The target was the bacteriocin immunity protein of Streptococcus.

Target sequence: MKVAEKEELYKYLSAAYNLPQEAFSEALREKILEVAGQLDKEENLYILAGHLSRFINAELTALTCRAPKELVQLAHYLQEVQNHYRYASLFPGKVK

Starting antibody Fv, with VH and VL each numbered sequentially: VH: EVQLVESGGGLVQPGRSLRLSCTASGFSITNNSMDWVRQAPGKGLEWVAEIRPKSHNYHTEYAESVKGRFTISRDDSKSIVYLQMNSLRTEDTALYYCTRNDLLKVGTKDVLAIHVWGKGTTVTVSS VL: DIQMTQSPSSVSASVGDRVTITCRASQSVYLSLNWYQQKPGKAPKLLIYKASNLASGVPSRFSGSGSGTDFTLTISSLQPEDFASYFCQQNLVAPGTFGGGTKVEME

Predicted starting complex, target first:
Amino acid sequence: MKVAEKEELYKYLSAAYNLPQEAFSEALREKILEVAGQLDKEENLYILAGHLSRFINAELTALTCRAPKELVQLAHYLQEVQNHYRYASLFPGKVK
Amino acid sequence: EVQLVESGGGLVQPGRSLRLSCTASGFSITNNSMDWVRQAPGKGLEWVAEIRPKSHNYHTEYAESVKGRFTISRDDSKSIVYLQMNSLRTEDTALYYCTRNDLLKVGTKDVLAIHVWGKGTTVTVSS
Amino acid sequence: DIQMTQSPSSVSASVGDRVTITCRASQSVYLSLNWYQQKPGKAPKLLIYKASNLASGVPSRFSGSGSGTDFTLTISSLQPEDFASYFCQQNLVAPGTFGGGTKVEME
């Protein structure tokens, strides 16, 4: 359900955003906040997930320590969202 | 020569405590994340704890099996890493390695890997 | 936690054999996968980092491949000094979990 996915995505966004300031870059923190603010307006979460995933993946490759658990959990959830919508666009009658 | 030497292992009864020390020589630990990794007799490797450098506010992480019982700490001026092990259990019996994470090159980027290992110190928890 | 499942648990092989060891993560670790070699009575030694990059001094007969959840370590032509245990480790997120190990022993 799209509503359930929005609420679930918000939980992951919030968990990552609430990490200490030094846990990841300010640029990614601002992007997380931007995506959270767009959730109410966006019906296609694939666009939001794809955009944010690029920032998170860049961050994960740039860290000089192991990543925070909450950031990795957000990254994995965004991948699930993207996979869900990719399947849906290939098989429109099965996901709606 | 870069070396990590662990000490403080021994035979102890369940419920008791031990403190392991890891002394670095040939380099300063100031800029490195340091780990403890253990290996039970005849078993595989188990990551135990991490402590990050001052640049990352000395942040610590623990395996769930030791959380609340073990404390990792460091003294950068002495180049020593510690593992305080409280409420020891028989399943904590293992060879304990101190390890240094290094940034290794992949093209123009650096990636983290455990690169330097100590020789280990044995902890035996038995009635 | 991300679990690392390593197979086989052991393999009997002869000098000159091609040996393949696999490692599977319960969730994607992207390319953050390391391989270690451990000989009896010795500390582990870093072999491969970030899935496919050989550590300094590691012979070219060792190679690593894979991404995401499925990774492979290959020894193209086994040498006598390669009889050892091999461990994978995900290094994306704490806890930096290890696979259960694979013992390569003489047939």
């Amino acid at each position: 359900m799209k509503v359930a996915e929005k609420e679930e995505l918000y939980k992951y966004l919030s968990a990552a955003y609430n990490l200490p300031q030094e846990a990841f870059s300010e640029a990614l923190r601002e992007k997380i906040l931007e995506v959270a603010g767009q959730l109410d307006k966006e019906e296609n979460l694939y666009i939001l997930a794809g955009h944010l995933s690029r920032f998170i993946n860049a961050e994960l490759t740039a860290l000089t320590c192991r990543a925070p658990k909450e950031l990795v959990q957000l990254a994995h959830y965004l991948q699930e969202v993207q996979n869900h919508y990719r399947y849906a666009s290939l098989f429109p009658g099965k996901v709606k | 020569e870069v070396q990590l030497v662990e000490s403080g292992g021994g035979l102890v009864q369940p419920g008791r405590s031990l403190r392991l020390s890891c002394t670095a020589s040939g380099f300063s630990i100031t800029n490195n994340s340091m780990d403890w990794v253990r290996q039970a007799p005849g078993k595989g490797l188990e990551w135990v704890a991490e402590i990050r450098p001052k640049s990352h506010n000395y942040h610590t992480e623990y395996a769930e099996s030791v959380k609340g019982r073990f404390t990792i700490s460091r003294d950068d001026s002495k180049s020593i890493v510690y593992l305080q092990m409280n409420s020891l259990r028989t399943e904590d019996t293992a060879l304990y390695y101190c390890t240094r994470n290094d940034l290794l090159k992949v093209g123009t980027k650096d990636v983290l890997a455990i690169h330097v290992w100590g020789k280990g110190t044995t902890v035996t928890v038995s009635s | 936690d991300i679990q690392m499942t390593q197979s086989p648990s052991s393999v009997s092989a002869s000098v000159g054999d091609r040996v393949t060891i696999t490692c599977r993560a319960s969730q994607s670790v992207y390319l953050s996968l390391n391989w270690y070699q451990q000989k009896p009575g010795k500390a582990p030694k870093l072999l491969i980092y970030k899935a496919s990059n050989l550590a300094s001094g590691v012979p070219s007969r060792f190679s690593g491949s894979g991404s995401g959840t499925d990774f492979t370590l290959t020894i193209s032509s086994l040498q006598p000094e390669d009889f050892a245990s091999y461990f994978c480790q995900q290094n994306l997120v704490a806890p930096g979990t290890f696979g259960g190990g694979t013992k390569v022993e003489m047939e």

All structures and outcomes described here were computed predictions, not laboratory measurements.

## Trial 1: VH position 35

VH aspartate 35, which formed a salt bridge with target Arg66, was changed to arginine. The variant was predicted to bind far less strongly than the starting design. It could not be placed reliably on the target, probably because repulsion between two arginines had replaced a complementary charge pair.

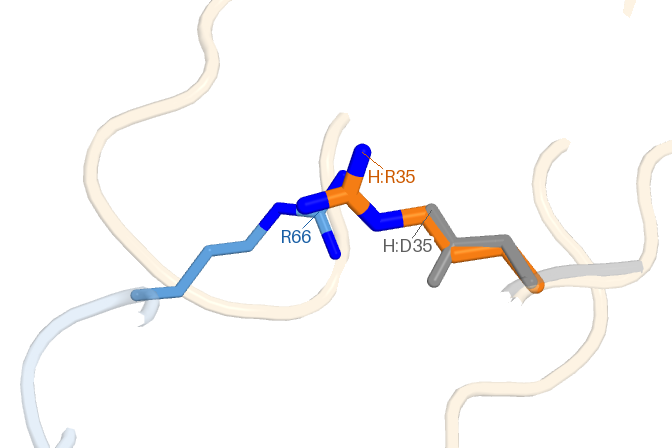
VH aspartate 35 (gray) to arginine (orange), with target Arg66 (blue) and the variant superimposed on the earlier pose. Throughout, dashed lines are the polar contacts of just the one model drawn; the text goes by what most predictions agree on, which may be fewer bonds.

## Trial 2: VL position 92

VL leucine 92 was changed to tyrosine. The leucine lay against target Leu60 and Val72 and shared a backbone hydrogen bond with target Ala67. With tyrosine, the modelled binder appeared to bind much less tightly. No dependable binding geometry emerged, suggesting that the bulky, polar-tipped ring did not fit this hydrophobic patch.

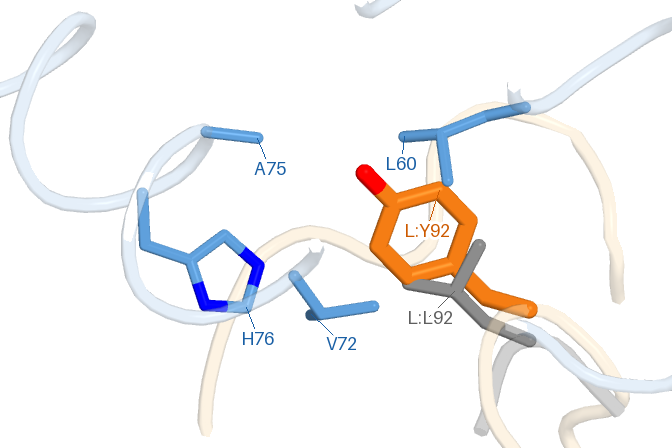
VL leucine 92 to tyrosine, superimposed on the earlier pose, with target Leu60, Val72, Ala75 and His76.

## Trial 3: VH position 103

VH leucine 103, which rested on target Thr64, was changed to serine. Carrying serine, the binder was improved in predicted binding and became the best design so far. The serine's backbone hydrogen-bonded to that of Thr64, and VH Glu61 gained a salt bridge with target Lys69, although contacts with target Cys65 and Glu22 were lost. The smaller residue may have let the loop settle differently against the target.

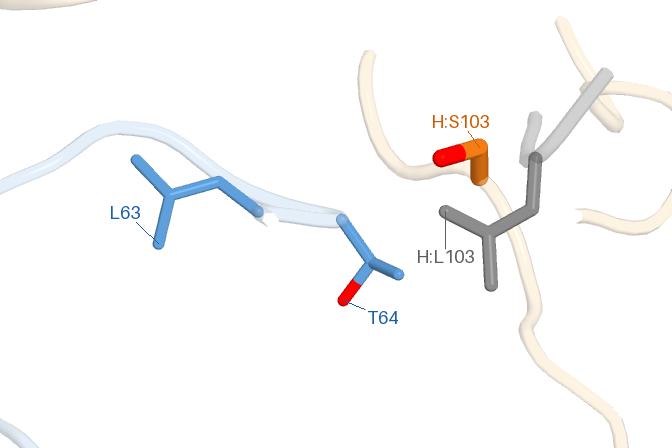
VH leucine 103 to serine, with target Leu63 and Thr64.

## Trial 4: VL position 32

VL serine 32, which only grazed target Leu60, was changed to tyrosine. The variant was predicted to bind less strongly than the best design so far. The tyrosine found no lasting contact, the binder shifted, and hydrogen bonds to the target backbone at Thr61 and Thr64 disappeared. There was probably too little room for the ring.

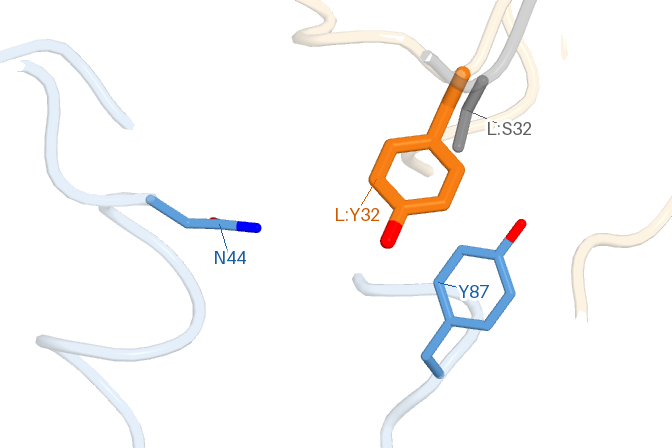
VL serine 32 to tyrosine, with target Asn44 and Tyr87 and the earlier binder superimposed on the new pose.

## Trial 5: VL position 30

VL tyrosine 30 was changed to phenylalanine. The tyrosine lay against target Asn57 and Leu60 and hydrogen-bonded to the former. With phenylalanine, the modelled binder appeared to bind about as tightly, and tyrosine was retained. The new ring lost the hydrogen bond but kept its packing and also reached target Ala75 and His76, so gains and losses may have balanced.

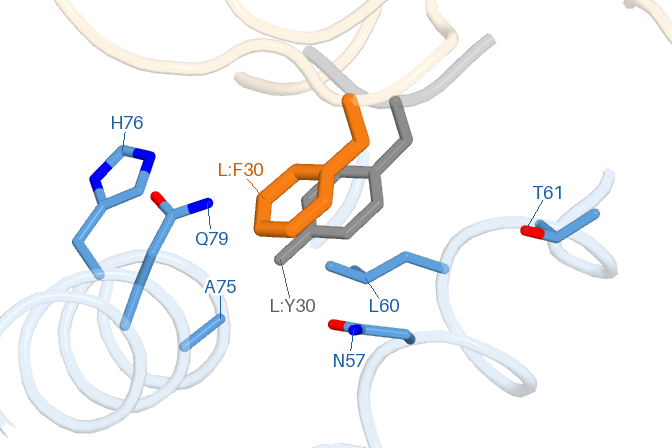
VL tyrosine 30 to phenylalanine, with target Asn57, Leu60, Ala75 and His76.

## Trial 6: VH position 33

VH serine 33, which had no consistent target contact, was changed to tryptophan. Relative to the best design so far, predicted binding improved, and the change was kept. The indole packed against target Cys65 and Arg66. VH Leu112 replaced VH Ser103 as the backbone partner of target Thr64, which VH Val111 now also touched. The added packing probably outweighed the lost polar contacts of VH Arg52 and Glu61.

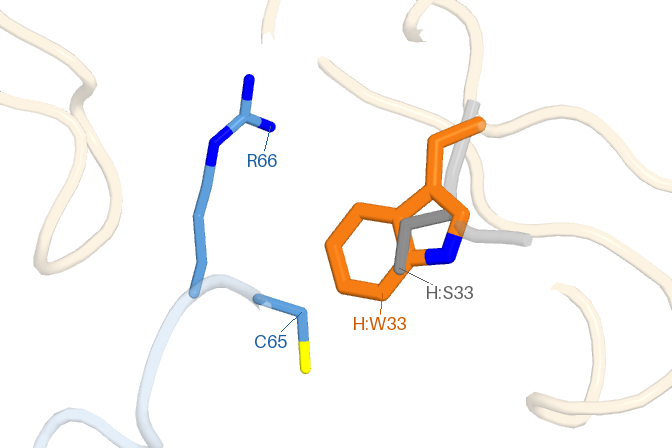
VH serine 33 to tryptophan, with target Cys65 and Arg66.

## Trial 7: VH position 109

VH lysine 109, in marginal contact with target Ala62, was changed to histidine. The variant was predicted to bind less strongly. Histidine packed against Ala62, but target Thr64 lost its contact with VH Val111 and its backbone hydrogen bond with VH Leu112. The local gain may have drawn the loop out of a more useful position.

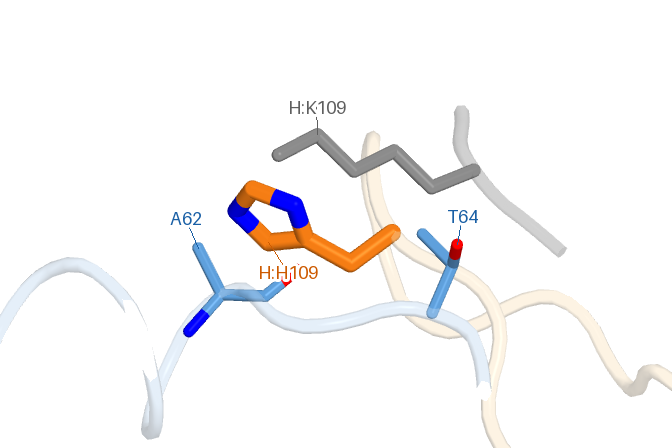
VH lysine 109 to histidine, with target Ala62 and Thr64.

## Trial 8: VL position 96

VL glycine 96, which made no persistent contact with the target, was changed to leucine. With leucine, the modelled binder appeared to bind more tightly, and the change was carried forward. The new side chain lay against target Arg66, while VL Leu92 exchanged packing with target Leu60 for Ala67. Leucine probably filled a gap beside the arginine without disturbing its charge pairing.

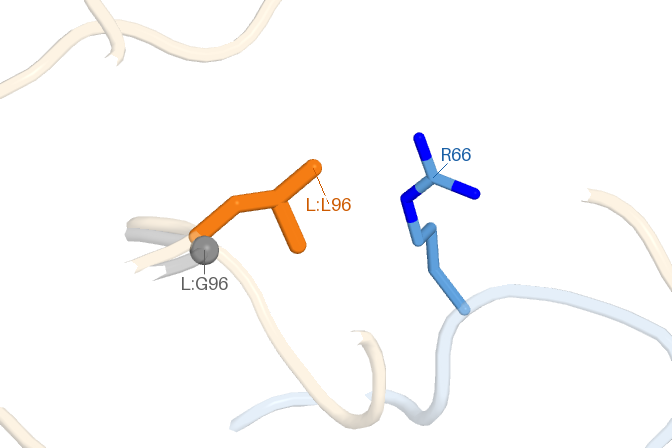
VL glycine 96 to leucine, with target Arg66.

## Trial 9: VL position 50

VL lysine 50, which hydrogen-bonded to the target backbone at Thr61 and Leu63, was changed to tyrosine. Carrying tyrosine, the binder was essentially unchanged in predicted binding, so lysine stayed. Tyrosine preserved only the bond to Thr61, but VH Lys109 gained its own bond to that residue's backbone, perhaps compensating.

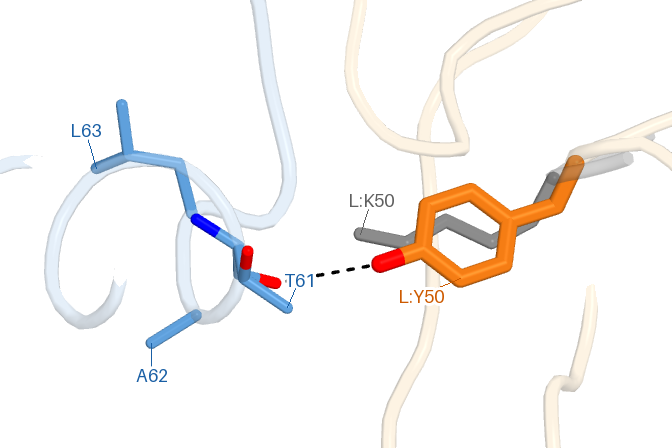
VL lysine 50 to tyrosine, with target Thr61, Ala62 and Leu63.

## Trial 10: VL position 27

VL glutamine 27, which leaned on target His76, was changed to aspartate. The variant was predicted to bind about as strongly and was not adopted. Aspartate still touched His76, and the backbone of VL Ser28 gained a hydrogen bond to it. This contact seemed to tolerate either a neutral or an acidic side chain.

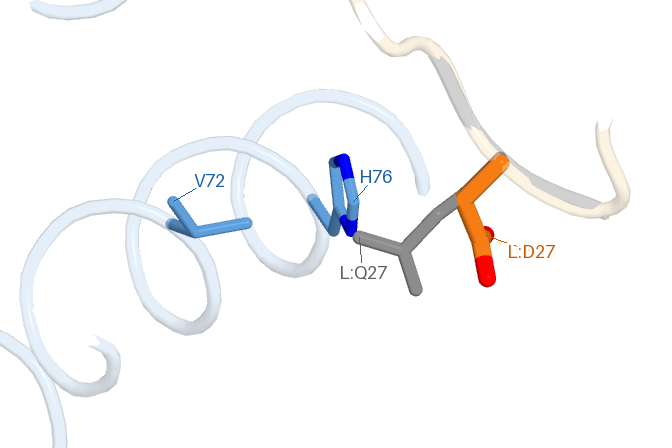
VL glutamine 27 to aspartate, with target Val72 and His76.

## Trial 11: VL position 30

VL tyrosine 30 was again changed to phenylalanine, now alongside VH Trp33 and VL Leu96. The tyrosine still touched target Asn57 and Leu60, with a hydrogen bond to Asn57. With phenylalanine, the modelled binder appeared to bind about as tightly, and tyrosine remained. Packing against both residues survived without the hydrogen bond, suggesting that the hydroxyl was dispensable.

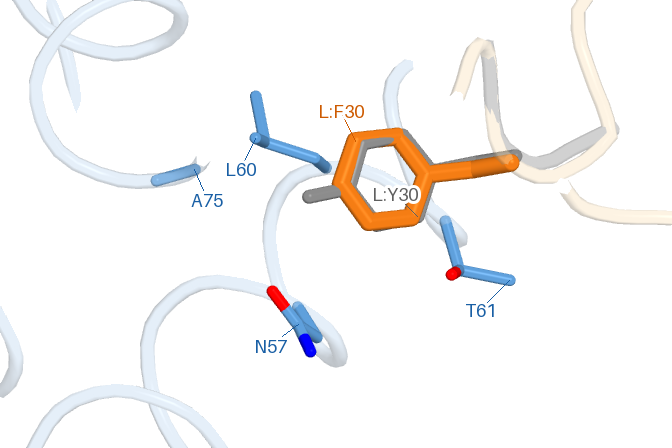
VL tyrosine 30 to phenylalanine, with target Asn57, Leu60, Thr61 and Ala75.

## Trial 12: VL position 92

VL leucine 92, now touching target Ala67 and Val72 and backbone-bonded to Ala67, was changed to phenylalanine. Relative to the best design so far, predicted binding was impaired. Phenylalanine kept those contacts and added target Leu60 and Leu63, but VH Trp33 lost contact with target Cys65. As with tyrosine here, aromatic bulk may have disturbed the wider fit.

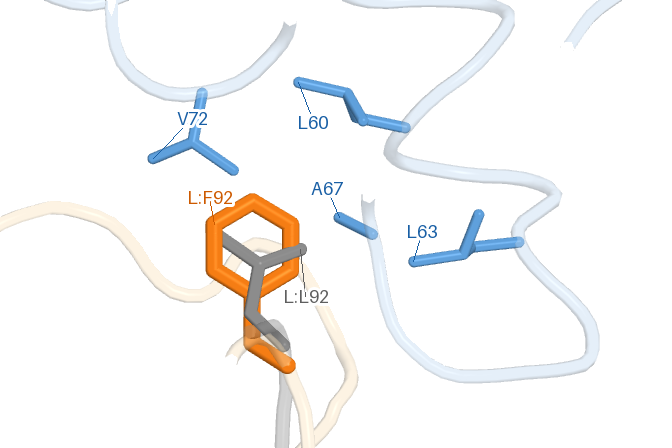
VL leucine 92 to phenylalanine, with target Leu60, Leu63, Ala67 and Val72.

## Trial 13: VL position 31

VL leucine 31, which sat against target Thr61, was changed to methionine. The variant was expected to bind about as strongly, and leucine was kept. Methionine only brushed Thr61, which suggested that this packing contributed little.

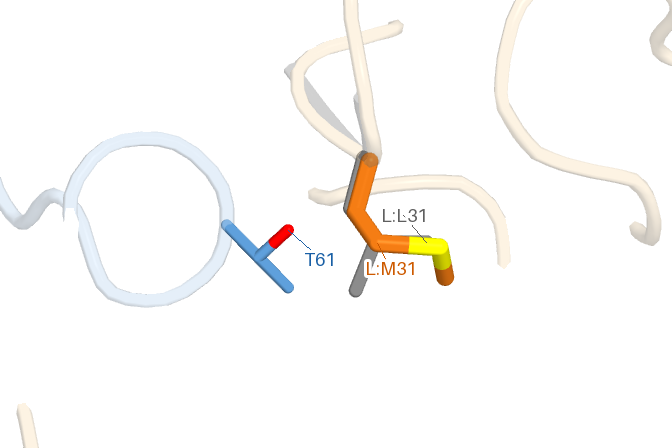
VL leucine 31 to methionine, with target Thr61.

## Trial 14: VL position 91

VL asparagine 91, which hydrogen-bonded to target Arg66, was changed to lysine. With lysine, the modelled binder appeared to bind less tightly. The new positive charge sat close to Arg66, which also lost its salt bridge with VH Asp35 and its hydrogen bond with VH Asn101. Repulsion probably unsettled the network around the arginine.

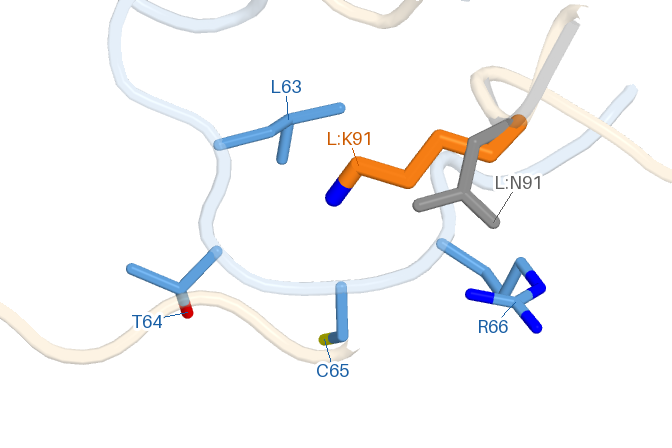
VL asparagine 91 to lysine, with target Leu63, Thr64, Cys65 and Arg66.

## Trial 15: VH position 52

VH arginine 52, by now scarcely in contact with target Arg66, was changed to glutamine. Carrying glutamine, the binder was about unchanged in predicted binding, and arginine stayed. Glutamine made no stable target contact, so the position probably mattered little in this background.

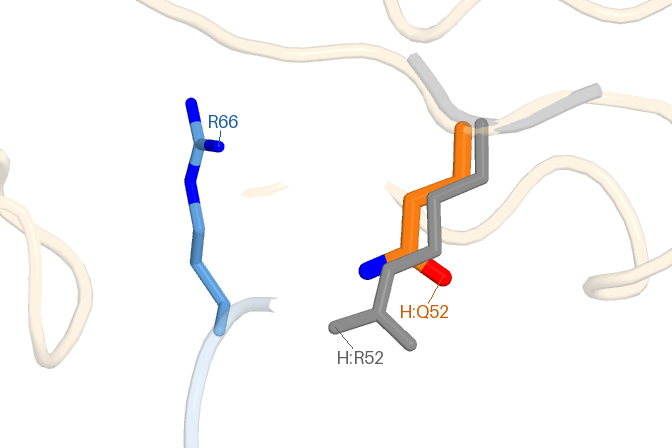
VH arginine 52 to glutamine, with target Arg66.

## Final design and target preferences

The best design overall, from trial 8, combined VH leucine 103 to serine, VH serine 33 to tryptophan and VL glycine 96 to leucine. It was predicted to bind far more strongly than the starting design, through a confidently modelled interface.

Final sequence: VH: EVQLVESGGGLVQPGRSLRLSCTASGFSITNNWMDWVRQAPGKGLEWVAEIRPKSHNYHTEYAESVKGRFTISRDDSKSIVYLQMNSLRTEDTALYYCTRNDSLKVGTKDVLAIHVWGKGTTVTVSS VL: DIQMTQSPSSVSASVGDRVTITCRASQSVYLSLNWYQQKPGKAPKLLIYKASNLASGVPSRFSGSGSGTDFTLTISSLQPEDFASYFCQQNLVAPLTFGGGTKVEME

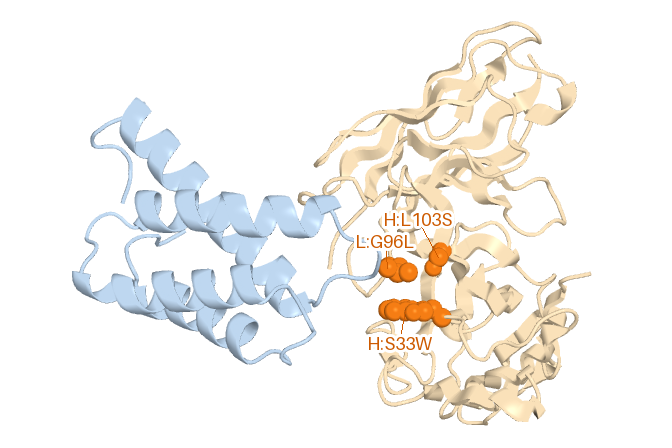
The final complex, with the target pale blue, the binder pale orange and the changed side chains as orange spheres.

The predictions favored enclosing target Arg66 with both chains: acidic VH Asp35 and Glu50 for salt bridges, neutral VH Asn101 and VL Asn91 for hydrogen bonds, and hydrophobic VH Trp33 and VL Leu96 for packing. Along the neighboring stretch from target Thr61 to Cys65, they favored nonpolar packing by VH Val111 and Leu112, a hydrogen-bond donor at VL 50, and a small serine over leucine at VH 103. Against the target's helices, the preferred design used an aromatic ring at VL 30 and aliphatic side chains at VL 92 and 93. VL 27, VL 31 and VH 52 tolerated the alternatives tried.

The predictions argued against new positive charge at VH 35 or VL 91, aromatic rings at VL 92, tyrosine at VL 32 and histidine at VH 109, even where such a change added local contacts.